# Substitutions in a minibinder against the ribosomal silencing factor RsfS

The binder covered a largely hydrophobic surface of RsfS from Candidatus Kinetoplastibacterium, formed by strands, neighboring loops and an aromatic-rich helical stretch near the C-terminus. The starting design, an 80-residue minibinder, met this surface mainly through its second and fourth helices. All structures and binding outcomes described here were computed, not measured.

Target sequence: MNDEITKLENCVISLLNDFKAKDIKIINTSKSTALFDKIIIATATSNTHARAIALNTSKLQKTFKYKKIKGHIEGIDNGEWIVIDLNYIIVHIMQTSIRNFYNLEDYWNNITL

Starting design: MSREEKKKLAREYEEKILEESGSIIAYLLARILGLLAAEASDEKAEKIFEEFEEILEKVKEGVSPREIAEMIFEAIKKYQ

Folding the sequences together gives this model.
């Protein structure tokens, strides 16, 4: 189980790097929720860039079938903030202004359990 | 209310928002609001749970997931 989550995480990071996403941040959320173990946040430079990253990231659902990974994408039409649900890992693709505005890293990193 | 009781109550709202709205974005924002409630004084936590009640009522009324996410984010800003 943990090995498969690590493999999925590595595949997501590899995809993000291949698509030149910026400022990749990984946050462990397993202590905060039972629904997923990690959040990965990365910055895209345009709506088209964000959509390309998100669509390719969602295809990872086919590689990790036993995890019931849905590959659900939310926000793709707008393209400023796209969420990809990979079950144990939630991927956020955000443009710079939206990422700074919501500042999700501060909430997840600063939460004491 | 103890911190653990606040966490349990927040989780109930968070799960209902996900179930009723179908929105991962709304759920993740609700999760942040719930953690703020768990760390808050009893007085502030009660106000945050009132916000959760209003948000859930709007979800049940069929307000769009984007509008629900915005409501939750505004609550986060108010109580952070």

Each trial modified the best design so far and was compared with it. All substitutions were in the binder.

## Trial 1: S23H + R31Q

Binder Ser23, in the loop before helix 2, hydrogen-bonded to target Glu74. Arg31, in helix 2, bonded to the target's Ser32 backbone and lay against Thr33 and Trp108. The variant underperformed in silico and was dropped. Its pose was too uncertain to assign new contacts or separate the two effects.

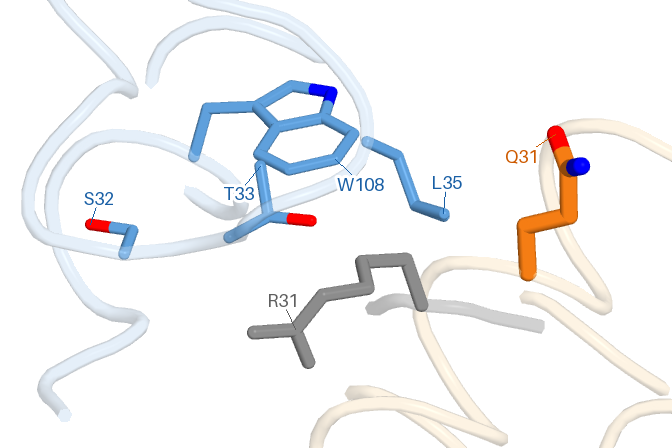
R31Q near target Ser32, Thr33, Leu35 and Trp108, with the old side chain gray, the new one orange and target residues blue. Dashes in these pictures mark polar contacts in a single prediction; some don't hold up in repeat predictions, and the text doesn't count them.

## Trial 2: R31I + L35Y

Arg31, with its contacts to target Ser32, Thr33 and Trp108, was replaced together with binder Leu35, which touched target Ile111 from further along helix 2. Predicted binding was much stronger, and both substitutions were kept. Ile31 rested on target Trp108, while Tyr35 spanned target Asn110, Ile111 and Thr112 and hydrogen-bonded to the Asn110 backbone. A nonpolar neighbor for the tryptophan and wider coverage of the target's tail may both have helped.

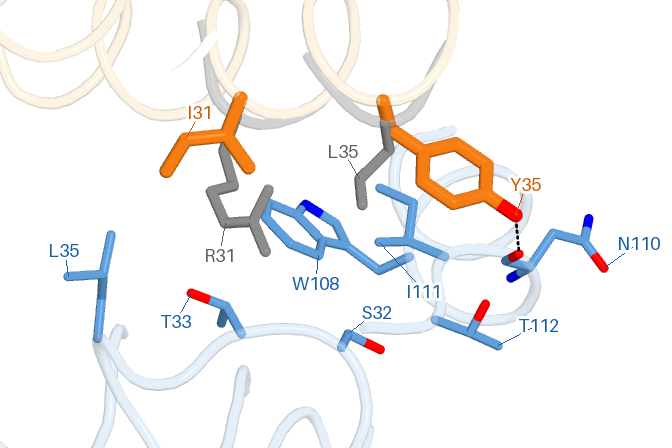
L35Y and R31I beside target Trp108, Asn110, Ile111 and Thr112.

## Trial 3: I25K

Ile25, early in helix 2, contacted target Glu74, Trp81 and Val83 and bonded to Glu74 through its backbone. The modelled interaction got stronger, and I25K was carried forward. Lys25 preserved these contacts and added a hydrogen bond to the target's Trp81 backbone. Its hydrocarbon stem probably stood in for isoleucine while its amine supplied the new bond.

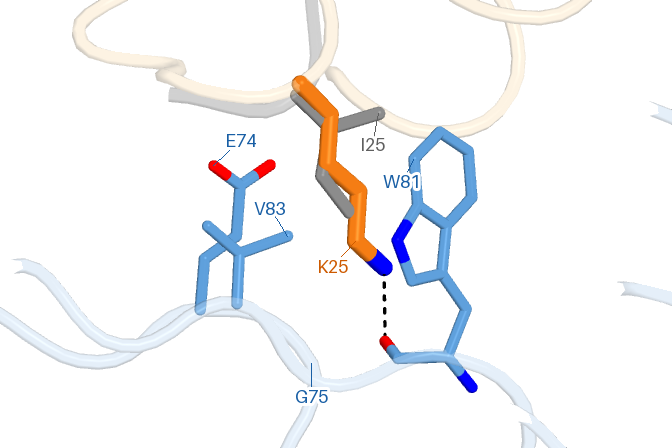
I25K among target Glu74, Gly75, Trp81 and Val83.

## Trial 4: K7V + L29A

Lys7, in helix 1, grazed target Leu113, and Leu29, in helix 2, sat against target Tyr102. By the model, this variant was far less likely to bind, and it was discarded. Neither new residue held a steady contact, and binder Phe73 shifted from target Phe101 toward Trp81 and Leu104. A gap left by alanine was the likelier cause, although the substitutions were not tested separately.

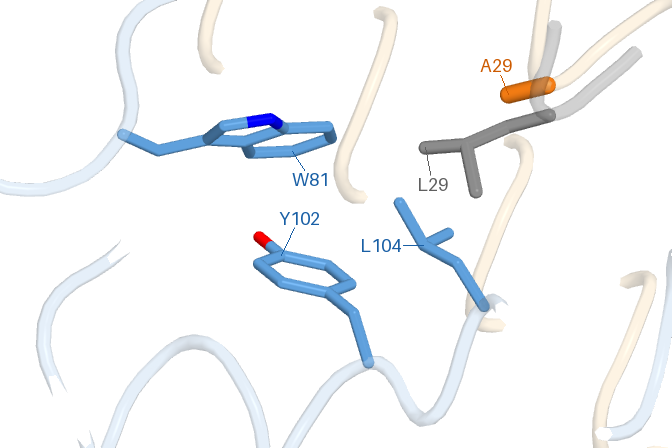
L29A with target Trp81, Tyr102 and Leu104.

## Trial 5: K25L + I76A

Lys25 lay across target Glu74, Trp81 and Val83, with hydrogen bonds to the first two, while Ile76, in helix 4, leaned on target Tyr107. The modelled interaction became much weaker, so neither change was retained. Leu25 lost the Trp81 bond and the packing against Glu74, and Ala76 scarcely reached Tyr107. Either site could have accounted for the decline.

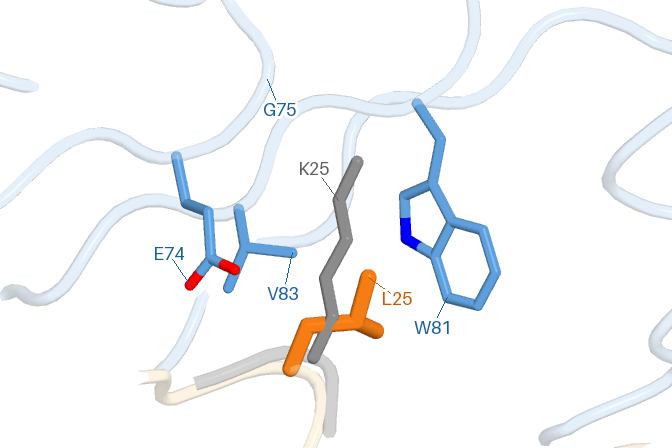
K25L among target Glu74, Gly75, Trp81 and Val83.

## Trial 6: L18Y + I76N

Leu18, in helix 1, had no stable target contact, whereas Ile76 touched target Tyr107. Predicted binding was weaker, and the pair was set aside. Tyr18 only brushed target Asp85 and Asn76 still met Tyr107, so the contacts offered little explanation. A polar amide may have suited the aromatic ring less well than isoleucine.

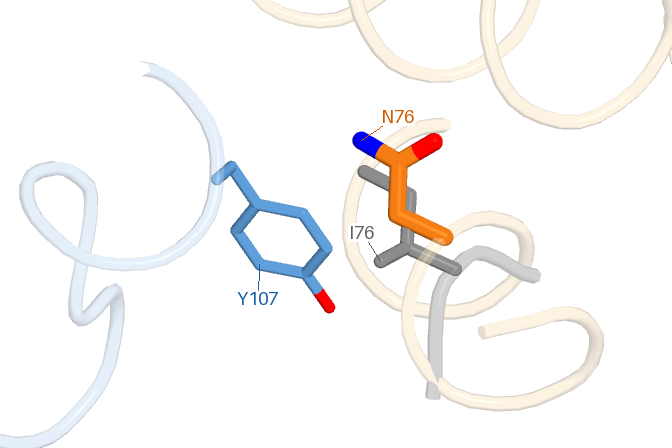
I76N next to target Tyr107.

## Trial 7: F73Y

Phe73 projected from helix 4 into a cluster formed by target Phe101, Tyr102 and Tyr107. Tyrosine underperformed in silico and was not adopted. It gained a hydrogen bond to the target's Phe101 backbone but lost contact with Tyr107. Accommodating the hydroxyl apparently cost more in packing than the bond returned.

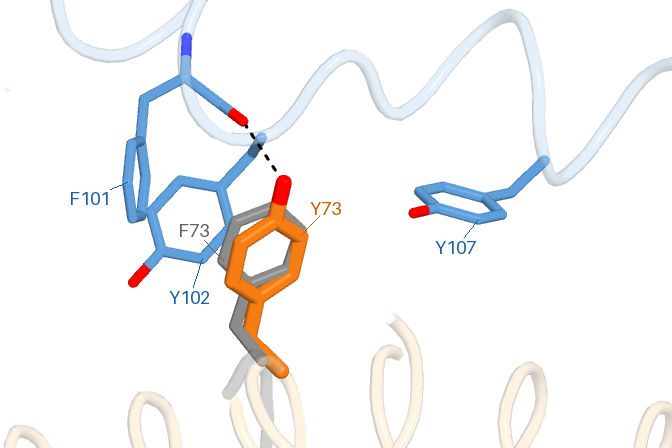
F73Y with target Phe101, Tyr102 and Tyr107.

## Trial 8: E70Q

Glu70, in helix 4, made only a glancing contact with target Tyr102. Predicted binding was essentially unchanged, and glutamate stayed. Gln70 had no steady partner, suggesting that neither the charge nor the contact mattered much.

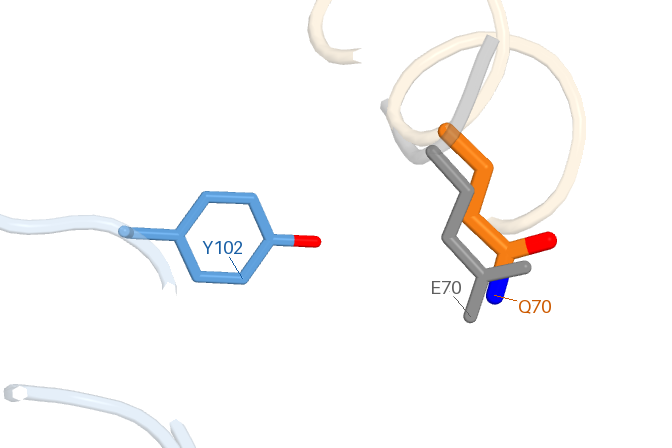
E70Q near target Tyr102.

## Trial 9: I24L + F73M

Ile24, at the start of helix 2, touched target Val83 and bonded through its backbone to Glu74. Phe73 contacted target Phe101, Tyr102 and Tyr107. This variant outperformed the best design so far in silico and replaced it. Leu24 kept the old contacts and also reached target Tyr66 and Ile69, Met73 retained all of phenylalanine's partners, and binder Glu19 formed a salt bridge with target Lys68. Leucine's different branching may have extended the interface, though flexible methionine could also have fitted better.

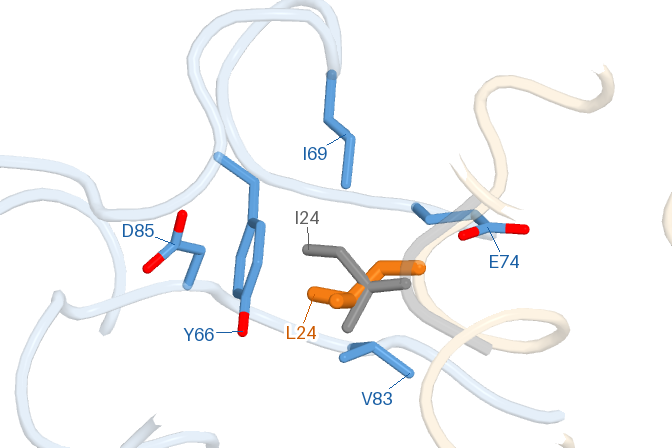
I24L with target Tyr66, Ile69, Glu74, Val83 and Asp85.

## Trial 10: A69P + K77E

Both positions lay in helix 4, where Ala69 grazed target Tyr102 and Lys77 grazed target Phe101 and Tyr107. The modelled interaction stayed about the same, and the substitutions were not kept. Pro69 settled against Tyr102, while Glu77 remained marginal. Both sites seemed tolerant, unless opposing effects cancelled.

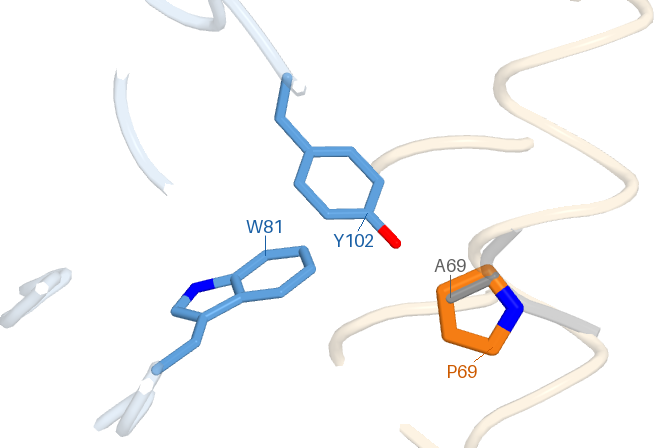
A69P near target Trp81 and Tyr102.

## Trial 11: Y35I + R66H

Tyr35 covered target Asn110 through Thr112 and bonded to the Asn110 backbone, while Arg66, in helix 4, formed a salt bridge with target Glu80. The model made this variant less likely to bind, and it was dropped. Ile35 touched target Ser32, Trp108 and Ile111 without the hydrogen bond, and His66 had no stable contact. The bridge between binder Glu19 and target Lys68 also disappeared. These polar losses plausibly contributed together.

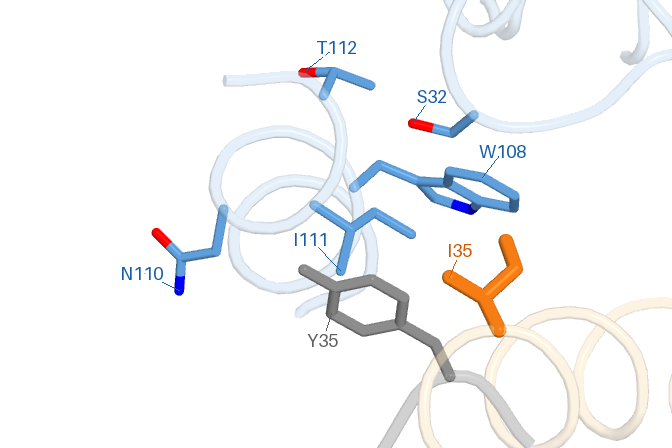
Y35I with target Ser32, Trp108, Asn110, Ile111 and Thr112.

## Trial 12: R11E + I32P

Arg11, in helix 1, rested on target Leu35, and Ile32, in the middle of helix 2, contacted target Tyr107, Trp108 and Ile111. Predicted binding fell sharply, and the pair was rejected. Glu11 no longer engaged the target, and Pro32 kept the aromatic contacts but lost Ile111. Proline lacks the backbone amide hydrogen that helices rely on and may have distorted this central helix, although R11E could have contributed.

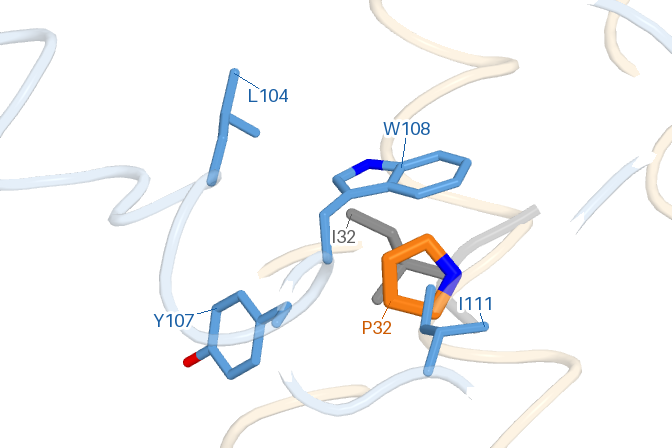
I32P with target Leu104, Tyr107, Trp108 and Ile111.

## Trial 13: Y35F

This substitution removed only the hydroxyl of Tyr35, the residue that bonded to the target's Asn110 backbone and covered Asn110 through Thr112. The modelled interaction weakened, so tyrosine remained. Phe35 lost the bond and lay against target Ser32, Thr33, Trp108 and Ile111, while binder Leu18 and Leu24 lost target Tyr66. Since isoleucine had shifted similarly, the hydroxyl probably held the side chain against the target's tail.

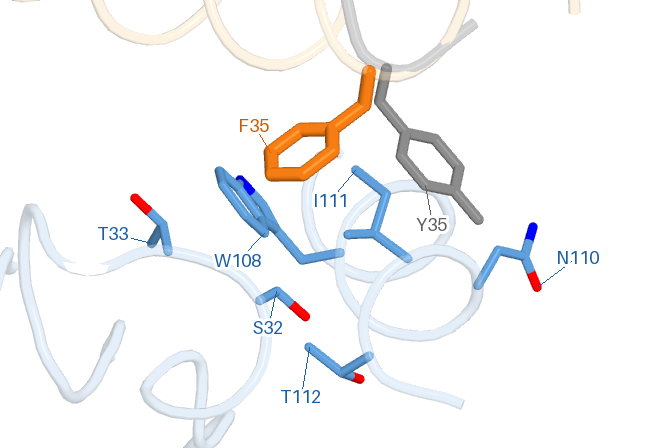
Y35F with target Ser32, Thr33, Trp108, Asn110, Ile111 and Thr112.

## Trial 14: E70L + Q80N

Glu70 skimmed target Tyr102, and Gln80, the binder's last residue, touched and hydrogen-bonded to target Tyr107. The variant performed about equally in silico and was not carried forward. Leu70 reached target Phe101, while the shorter Asn80 kept its contact but lost the bond. Both changes may have been minor, or they may have offset each other.

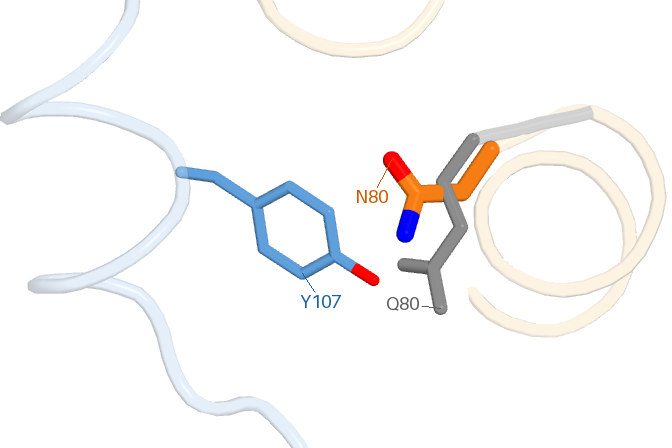
Q80N next to target Tyr107.

## Trial 15: K7T + Y27W

Lys7 lightly touched target Leu113, and Tyr27, in helix 2, contacted target Leu35 and Tyr66. The variant was much less likely to bind, by the model, and was discarded. Thr7 made no steady contact, and Trp27 exchanged Tyr66 for target Phe36. Binder Leu18 and Leu24 also lost Tyr66, and the salt bridge to target Lys68 broke. The larger ring may have unsettled this edge, though its effect was not isolated.

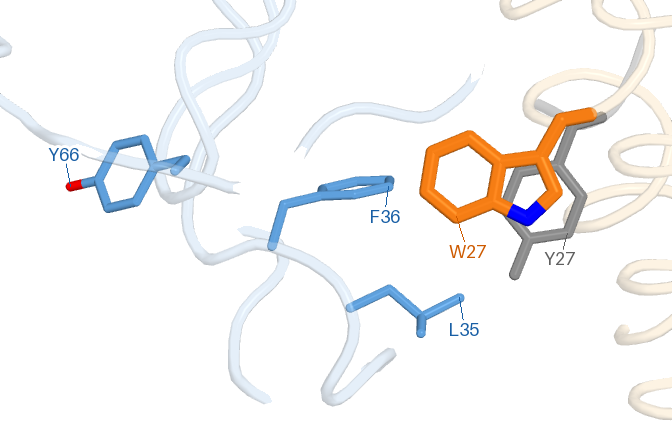
Y27W with target Leu35, Phe36 and Tyr66.

## Trial 16: Y27E + Q80R

Tyr27 lay against target Leu35 and Tyr66, and Gln80 bonded to target Tyr107. The pair underperformed in silico by a wide margin and was not kept. Arg80 preserved the bond and added a salt bridge to target Asp106, but Glu27 had no stable partner, and contacts with target Tyr66 and Lys68 were again lost. Replacing a ring with a carboxylate beside nonpolar surface probably outweighed any terminal gain.

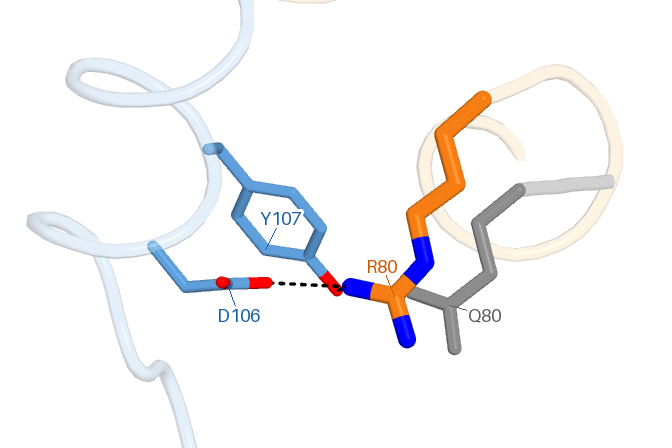
Q80R with target Asp106 and Tyr107.

## Trial 17: L24Y + M73L

Leu24 contacted target Tyr66, Ile69 and Val83 and bonded through its backbone to Glu74, while Met73 met target Phe101, Tyr102 and Tyr107. Predicted binding was weaker, and both original residues stayed. Leu73 had the same partners as methionine. Tyr24 gained a hydrogen bond to target Asp85 but gave up Tyr66 and Ile69, and the bridge to target Lys68 vanished. This pointed to position 24, without excluding a poorer fit at 73.

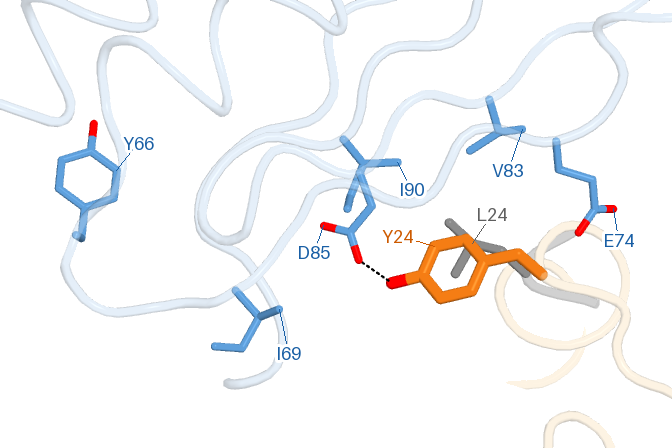
L24Y with target Tyr66, Ile69, Glu74, Val83, Asp85 and Ile90.

## Trial 18: K25M + L29K

Lys25 contacted target Glu74, Trp81 and Val83, bonding to the first two, and Leu29 sat against target Trp81 and Tyr102. The modelled interaction got far weaker, and the variant was dropped. Met25 kept the packing but lost the Trp81 bond, and Lys29 lost Tyr102. The pose shifted, with binder Lys7 bonding to target Thr112 and Leu113 as contacts with Tyr66 and Lys68 disappeared. Both the missing bond and a charge among aromatic rings were plausible causes.

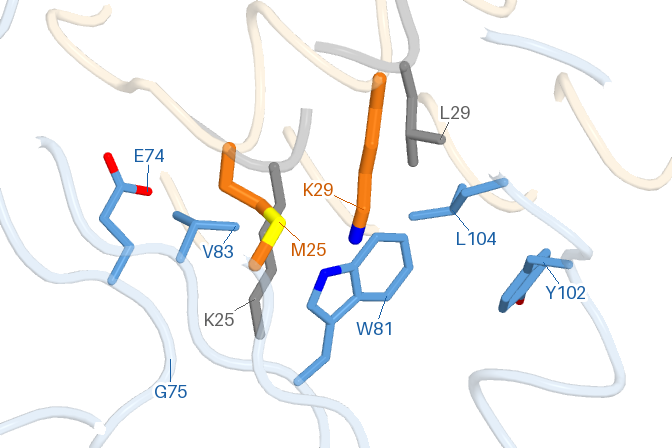
K25M and L29K with target Glu74, Gly75, Trp81, Val83, Tyr102 and Leu104.

## The final design

The best design overall came from trial 9 and carried I24L + I25K + R31I + L35Y + F73M. Its interface was confidently modelled, and its predicted binding was far stronger than that of the starting design.

Final sequence: MSREEKKKLAREYEEKILEESGSLKAYLLAIILGYLAAEASDEKAEKIFEEFEEILEKVKEGVSPREIAEMIMEAIKKYQ

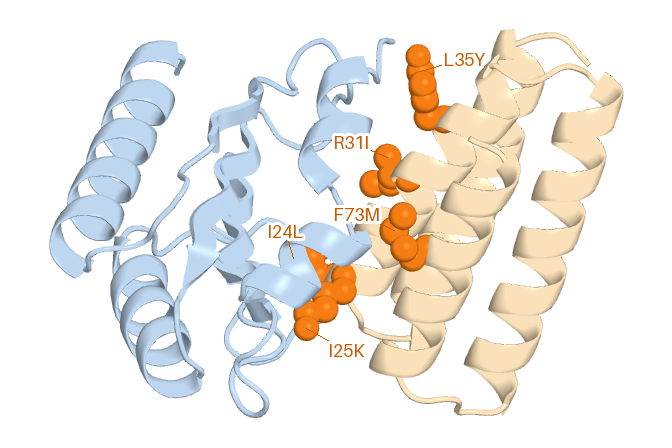
The final complex, with the target pale blue, the binder pale orange and side chains that differ from the start as orange spheres.

## What the predictions favored

The predictions favored a nonpolar center, with binder Leu28, Leu29, Ile31 and Ile32 covering target Phe36, Trp81, Tyr102, Tyr107, Trp108 and Ile111. From helix 4, Met73 and Ile76 completed the packing around the target's aromatic cluster. At one edge, binder Leu24 and Tyr27 met target Tyr66, a contact that several variants with weaker predicted binding lost along with the salt bridge from binder Glu19 to target Lys68.

The clearest preferences, each supported by a single substitution, were for lysine at binder position 25 and tyrosine at 35. Both combined packing with a hydrogen bond to the target backbone, at Trp81 and Asn110 respectively. Binder positions 69, 70, 77 and 80 appeared more tolerant.

The predictions argued against gaining a hydrogen bond at the expense of packing, as with tyrosine at binder position 73. On the less certain evidence of paired substitutions, they also disfavored tyrosine at 24, tryptophan or glutamate at 27, alanine or lysine at 29, proline at 32, and alanine or asparagine at 76.